A nanobody against an RHS repeat domain

How does a small binder grip a run of beta strands where greasy and aromatic side chains lie among charged ones? Covering nonpolar surface is favorable, but any charge buried along the way loses its water and needs a partner. That was the problem posed by an RHS repeat domain-containing protein from Pasteurellaceae.

The target sequence was: MQNSDNPTACTTLCTAPDGTTTEFIRNQYGLLTEVKSTVGQRQQLEQFHYDPQHRLTEALDSEQRRIQLGYDDKDRLSRFTNGRGYQWQYGYNAQHKLSRINRPN

The starting nanobody was: QLQLVESGGGLVQPGGSLRLSCEASGSVSNIFLTAWYRQAPGKQRELVATILDDTDTDYADSVKGRFTISRDNAKNTVYLQMNSLRPEDTAIYYCAALQSRGGGLRPHWGKGTPVTVSS

Modelled complex:
């Protein structure tokens, strides 16, 4: 188990019954940046990128598909682009409740 | 901290069915996207199904018509109903989620549940 006294990246390792290992790699702020799986000599990597405000802005899956996220000026999710490039947009009312969803289809 | 725990895996005959559960615990509010991934022995991890709250489910072509993702918000659980199972569906199945927590979305992963389809 990682804890907050590690000044660099922290790793949690899990091993499944079939011998598959999965590493959950976090940066110094505790944010998940990589999920790395190893079966024998094969490796697979999912990657997560954050802006300076530590908000997730991008994820790359193992098939090279990109998920992108955008935020409004009140830190609310305002745009989501899935791995196929389809985009959702979100709007909020004066009470900060979700009030509109603009869907790609 | 959000924790995801998969269950419901096991050994099943070809043509059979299993229902996987992904139970969220801890700080469970504001889960935006939940996905099931799988990784077969010696293969790359692949996205199997996704569910967005109030919008859409999506499936890999290899499982369309056989697998159904669904959500029970009262139980903080996402299910993967897997029907007409084939040996090629043998894999470790992982649950992953994006959760909104104080200024953005954060990814979380479960540790996986094994599924073996074999006669």
């Amino acid at each position: 188990m990682q804890n907050s006294d590690n000044p660099t990246a922290c790793t949690t390792l899990c091993t499944a019954p079939d011998g598959t290992t999965t590493e959950f790699i976090r940066n110094q702020y505790g944010l998940l940046t990589e999920v790395k799986s190893t079966v024998g000599q094969r490796q697979q990597l999912e990657q997560f990128h954050y802006d300076p405000q530590h908000r997730l802005t991008e994820a790359l899956d193992s098939e090279q598909r990109r998920i992108q996220l955008g935020y409004d000026d009140k830190d609310r999710l305002s745009r989501f682009t899935n791995g196929r490039g389809y985009q959702w947009q979100y709007g909020y009312n004066a009470q900060h409740k979700l009030s509109r969803i603009n869907r790609p289809n | 901290q959000l924790q995801l725990v998969e269950s419901g895996g096991g050994l099943v005959q070809p043509g059979g069915s299993l229902r996987l559960s992904c139970e969220a615990s801890g700080s469970v509010s504001n889960i935006f996207l939940t996905a099931w991934y799988r990784q077969a022995p010696g293969k790359q991890r692949e996205l199997v199904a996704t569910i967005l709250d109030d919008t859409d489910t999506d499936y890999a072509d290899s499982v369309k018509g056989r697998f159904t993702i669904s959500r029970d918000n009262a139980k903080n659980t996402v299910y993967l109903q897997m029907n007409s199972l084939r040996p090629e569906d043998t894999a470790i199945y992982y649950c992953a989620a994006l959760q909104s927590r104080g200024g953005g979305l954060r990814p979380h992963w479960g540790k996986g549940t094994p599924v073996t389809v074999s006669s």

Residues are numbered sequentially along each chain, without an antibody scheme. All the structures and outcomes here came from computation, and none was measured in a laboratory. Each candidate was compared with its parent, the best design up to that point.

We began in the binder's CDR3 with L98M, at a leucine that only grazed target Leu56. Predicted binding was about the same, and the parent stayed. Methionine rested against Leu56, but binder Phe32 lost its contact with target Phe80, so gain and loss may have cancelled.

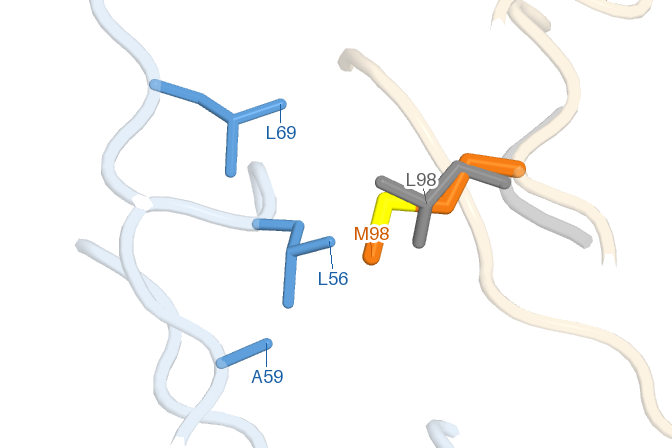
L98M, with the old side chain in gray, the new one in orange, and target Leu56, Ala59 and Leu69 in blue. In every panel, a dashed line is a polar contact in that particular model; some don't hold up in repeat predictions, and the text doesn't count them.

Further along CDR3, G104P replaced a glycine that skimmed target Arg55, Tyr71 and Asp75. This candidate came out ahead in the prediction and became the parent. Proline packed against those same residues, while binder Asp56 and Asp58 gained packing with target Trp88 and Arg84, respectively. The ring probably filled space that glycine left empty, and may also have stiffened the loop.

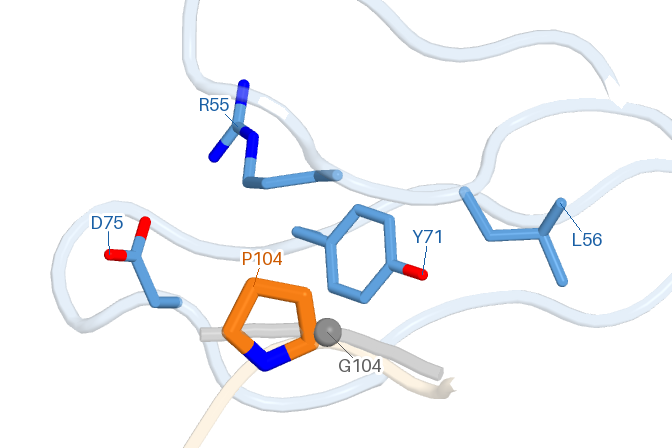
G104P beside target Arg55, Leu56, Tyr71 and Asp75.

In CDR2, D53I changed an aspartate that had only glancing contact with target Arg103. Predicted binding was much stronger, and the mutation was carried forward. Isoleucine settled against target Leu98, and its neighbor, binder Asp54, gained a hydrogen bond to target Trp88 and packing with Ile101, although binder Phe32 lost target Phe80. A poorly paired charge had apparently given way to a side chain suited to a nonpolar patch.

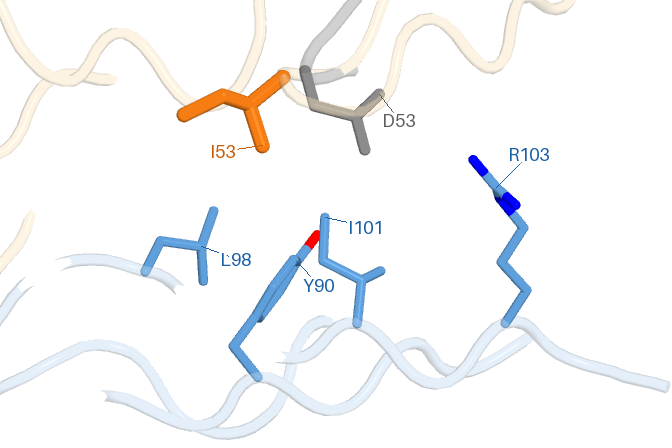
D53I with target Tyr90, Leu98, Ile101 and Arg103.

The next candidate combined L33Y and D56S. In CDR1, Leu33 lay against target Phe80; in CDR2, Asp56 packed and hydrogen-bonded with target Trp88 and formed a salt bridge with Arg103. The pair made a better predicted binder, and both mutations were kept. Tyr33 reached target Ile67 as well as Phe80, Ser56 retained only the Trp88 packing, and binder Ile53 picked up target Tyr90. Broader nonpolar contact may have outweighed the lost polar bonds, but neither mutation could be credited alone.

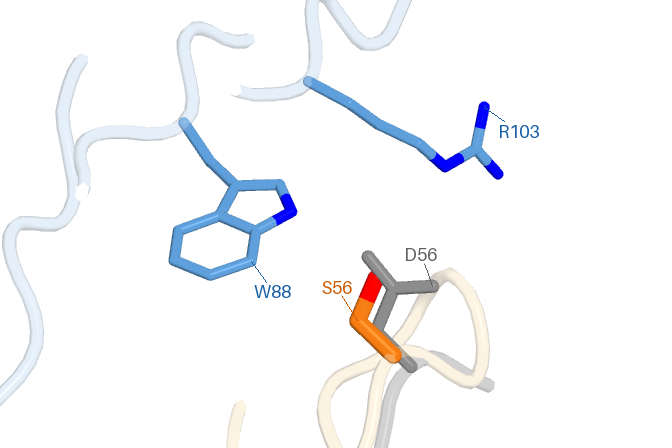
The D56S mutation of this pair, near target Trp88 and Arg103.

L98E put a carboxylate in place of the CDR3 leucine that lightly brushed target Leu56 and Phe80. By the model, this candidate was far less likely to bind. No reliable pose emerged, so there were no contacts to read, though a charge would plausibly be costly in such oily surroundings.

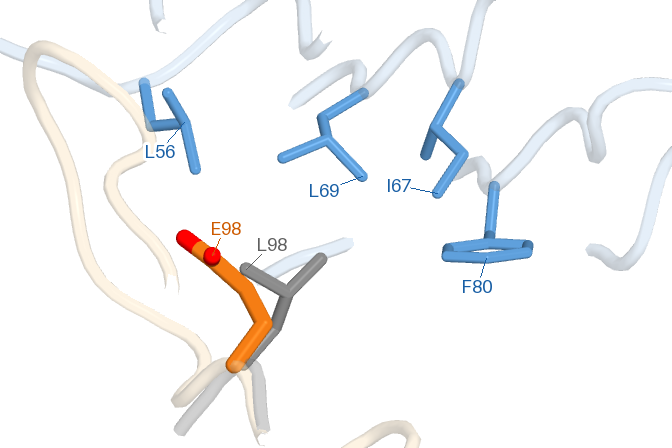
L98E laid onto the parent's pose, with target Leu56, Ile67, Leu69 and Phe80.

With L105F we came to a CDR3 leucine that nestled against target Leu69 and Leu77 while its backbone hydrogen-bonded to Tyr71. Predicted binding was far weaker. The pose shifted, phenylalanine met target Phe48 instead, and binder Arg45 lost its hydrogen bonds to target Ser37 and Ser62. The rigid ring was probably the wrong shape for the space that leucine had occupied.

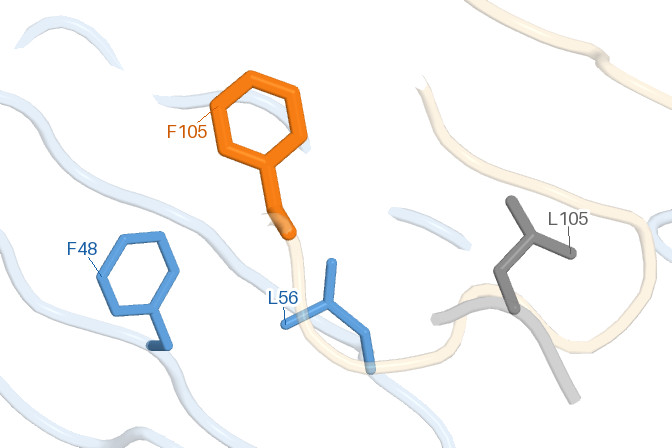
L105F with target Phe48 and Leu56, the parent laid onto the new pose.

S56T added a methyl group to the CDR2 serine resting on target Trp88. The prediction hardly moved, and serine was retained. Threonine made the same contact; elsewhere, binder Tyr37 met target Asp61 and binder Asp54 lost its backbone hydrogen bond to target Arg103. Either small hydroxyl side chain seemed adequate.

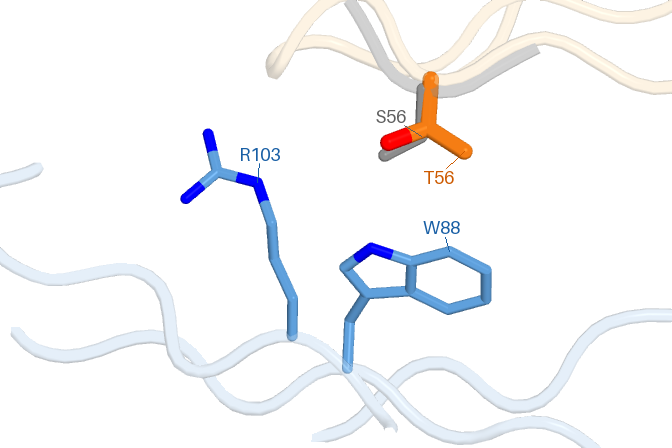
S56T next to target Trp88 and Arg103.

P104N exchanged the CDR3 proline, seated against target Arg55, Tyr71 and Asp75, for asparagine. The candidate came out far behind in the prediction. Asparagine merely grazed target His54 and Arg55, and binder Leu105, though it gained target Leu56, lost its backbone bond to Tyr71. This suggested that proline both supplied packing and helped position the adjoining backbone.

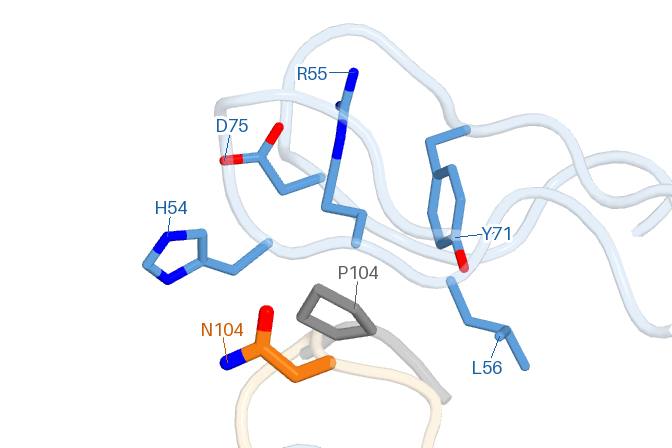
P104N among target His54, Arg55, Leu56, Tyr71 and Asp75.

Y33F and I53S arrived together, altering the tyrosine on target Ile67 and Phe80 and the isoleucine on target Tyr90 and Leu98. The result was a poorer predicted binder. Phe33 preserved the ring's contacts, whereas Ser53 scarcely reached its partners. That pointed toward lost packing at position 53, although this candidate could not separate the two effects.

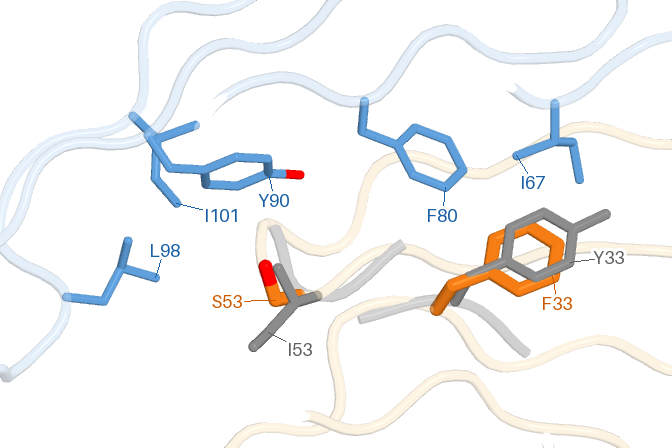
Y33F and I53S with target Ile67, Phe80, Tyr90, Leu98 and Ile101.

Another pair, Y33A and P107L, changed that same tyrosine and the CDR3 proline lying against target Leu32 and Phe48. This was expected to be a much weaker binder. In a shifted pose, Ala33 had no lasting contact, Leu107 kept only Phe48, and binder Leu105 lost its bond to target Tyr71. Removing the aromatic ring, reshaping the loop, or both could have been responsible.

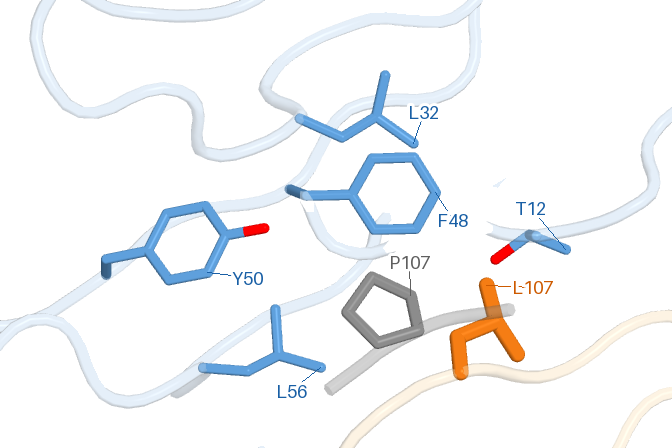
The P107L mutation of this pair, with target Thr12, Leu32, Phe48, Tyr50 and Leu56.

Back in CDR2, D54W replaced an aspartate that hydrogen-bonded to target Trp88, packed against Ile101 and Arg103, and held Arg103 through a salt bridge and a backbone hydrogen bond. Predicted binding weakened sharply, and no dependable pose was found. Tryptophan could not supply the negative charge, and its bulk may have been hard to accommodate.

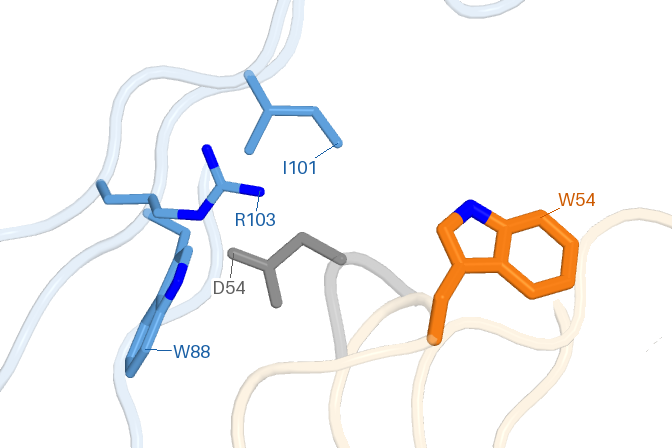
D54W laid onto the parent's pose, near target Trp88, Ile101 and Arg103.

P104E placed glutamate where the proline met target Arg55, Tyr71 and Asp75. The model made this candidate much less likely to bind. Glutamate found no stable partner despite the nearby arginine, and binder Leu105 again gained target Leu56 while losing its bond to Tyr71. As with asparagine, the missing ring seemed the likely cause, perhaps compounded by repulsion from Asp75.

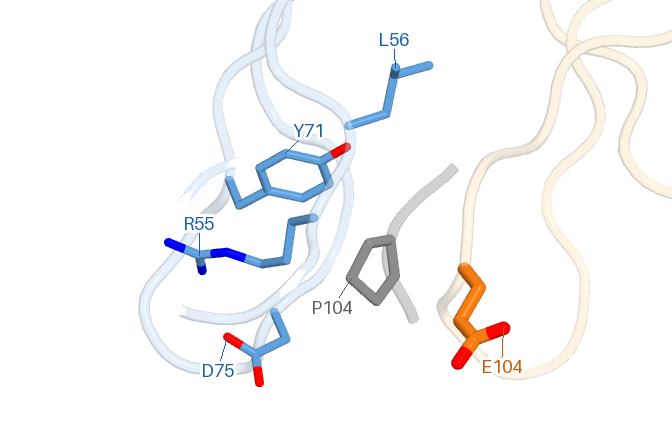
P104E beside target Arg55, Leu56, Tyr71 and Asp75.

Then came Y59E with G103Y. The backbone of Tyr59, in CDR2, hydrogen-bonded to target Arg84, and Gly103, in CDR3, just brushed target Asp75. Together the mutations gave a far poorer predicted binder. Glu59 kept the backbone bond, but Tyr103 made no sustained contact, the pose moved, and binder Pro104 came away from target Arg55. The loop may have needed glycine's conformational freedom, though neither mutation was tested alone.

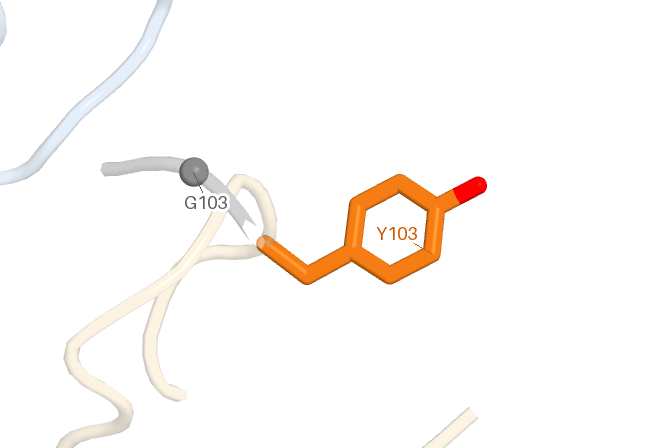
G103Y, with the parent laid onto the new pose and no target residue close enough to draw.

R106Y changed a CDR3 arginine that leaned on target Leu31 and hydrogen-bonded to the backbone of His54. Predicted binding was weaker. Tyrosine lay instead against target Phe24, Val35 and Glu46, in a shifted pose where binder Asp54 traded its hydrogen bond with target Trp88 for one with Tyr90. The ring's new contacts may have come at the expense of the overall fit.

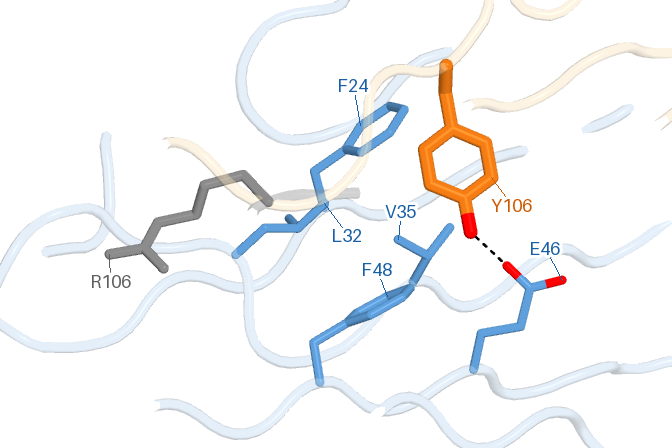
R106Y with target Phe24, Leu32, Val35, Glu46 and Phe48, the parent laid onto the new pose.

L98V shortened the CDR3 leucine at the edge of target Leu56 and Phe80. It came out behind the parent in the prediction. Valine made only faint contact with target Leu56, Ile67 and Leu69, which explained little. Taken with methionine and glutamate, it suggested a preference for a nonpolar side chain with some reach.

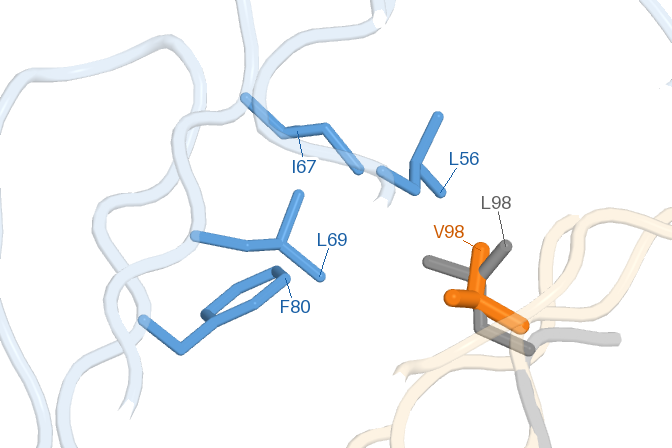
L98V among target Leu56, Ile67, Leu69 and Phe80.

R106L returned to the arginine touching target Leu31 and His54. This candidate was about level in the prediction, so the parent stood. Leucine barely reached Leu31, and the framework contacts rearranged: binder Arg45 lost its bonds to target Ser37 and Glu46, while binder Gln39, Gly42 and Leu47 gained contacts. Arginine thus appeared dispensable at 106, and tyrosine's difficulty more likely lay in its shape than in the missing charge.

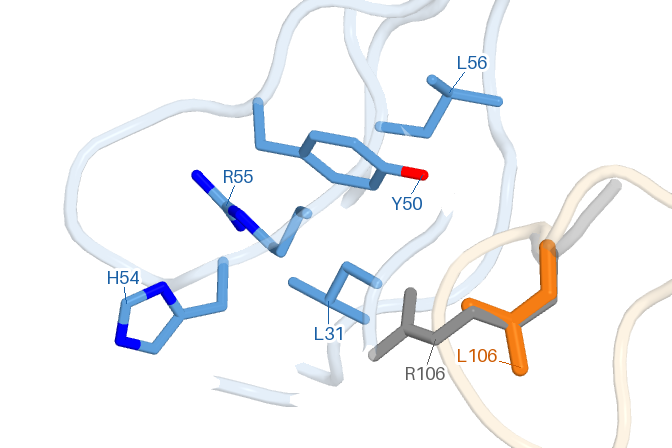
R106L with target Leu31, Tyr50, His54, Arg55 and Leu56.

L52F enlarged a CDR2 leucine that sat against target Phe80 and Trp88. A weaker binder was expected from the calculation. Phenylalanine kept those partners, but despite some new packing elsewhere, binder Ile53 lost target Tyr90 and binder Arg45 lost its backbone bond to target Ser62. The larger ring may have crowded its neighbors.

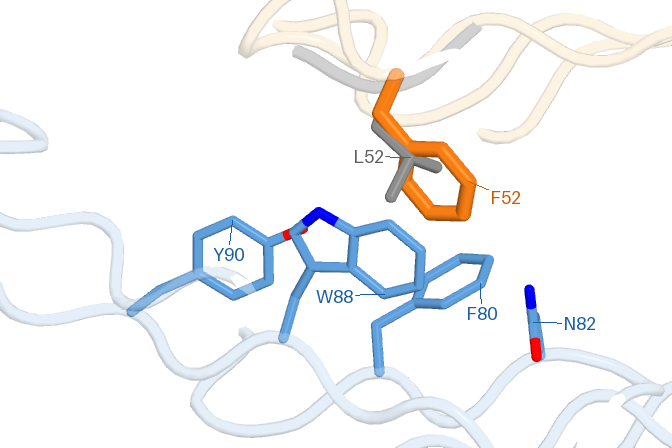
L52F near target Phe80, Asn82, Trp88 and Tyr90.

I53S, now on its own, replaced the isoleucine lying on target Tyr90 and Leu98. By the model, the candidate was less likely to bind. Serine held no consistent contact, and binder Asp54 lost its packing with target Ile101 and its backbone bond to Arg103. This mutation could therefore account for the earlier result with Y33F, and isoleucine seemed to help seat the aspartate beside it.

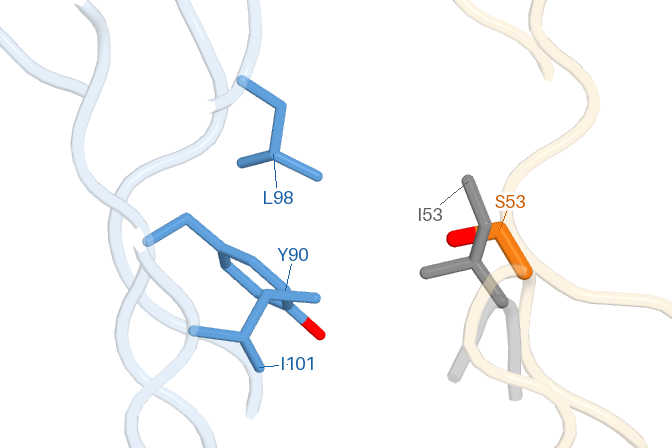
I53S with target Tyr90, Leu98 and Ile101.

D54I put isoleucine in place of the aspartate that engaged target Trp88, Ile101 and Arg103. Predicted binding was much weaker, with no trustworthy pose to inspect. Since isoleucine and tryptophan fared alike despite their different sizes, losing the carboxylate's polar bonds was the likelier explanation.

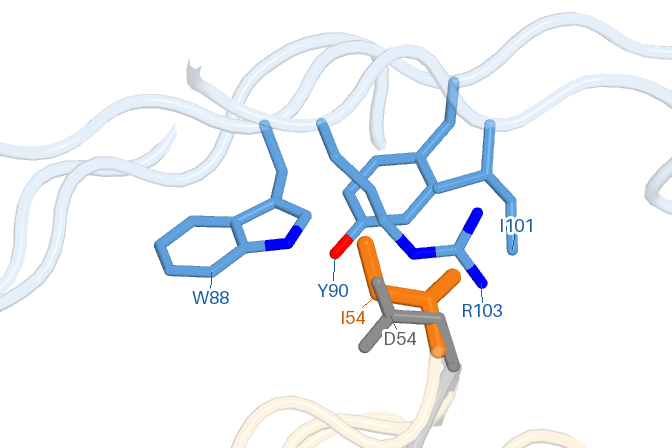
D54I laid onto the parent's pose, with target Trp88, Tyr90, Ile101 and Arg103.

The best design overall carried G104P, D53I, L33Y and D56S. It was a far better predicted binder than the start, and its interface was modelled with confidence.

Its sequence was: QLQLVESGGGLVQPGGSLRLSCEASGSVSNIFYTAWYRQAPGKQRELVATILIDTSTDYADSVKGRFTISRDNAKNTVYLQMNSLRPEDTAIYYCAALQSRGGPLRPHWGKGTPVTVSS

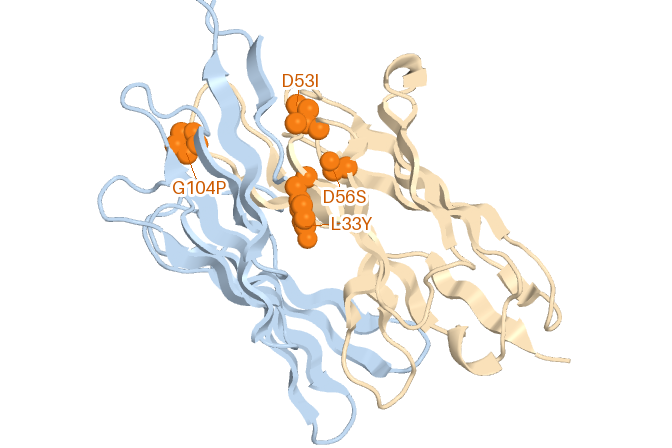
The final complex, with the target in pale blue, the binder in pale orange, and side chains that differ from the start as orange spheres.

So what did this target want? The predictions favored well-fitted nonpolar side chains across its strands, with charge where a partner was waiting. In CDR1 and CDR2, that meant an aromatic ring at 33 over target Ile67 and Phe80, though this was only tested in paired mutations, along with leucine at 52, isoleucine at 53 on target Tyr90 and Leu98, and aspartate at 54 facing target Trp88 and Arg103. In CDR3, they favored leucine or methionine at 98, proline at 104, and leucine at 105 with its backbone bonded to target Tyr71. Binder Gly103 and Pro107 seemed worth keeping, on less direct evidence. Binder Phe32, Arg45, Asp58 and Trp109 also carried the modelled interface but were never varied.

There was room for serine or threonine at 56, and for arginine or leucine at 106. The things to avoid in the binder, by these predictions, were aromatic rings at 52, 105 or 106, a small polar or acidic residue at 53, a hydrophobic one at 54, glutamate or valine at 98, and a flexible polar side chain in place of the proline at 104.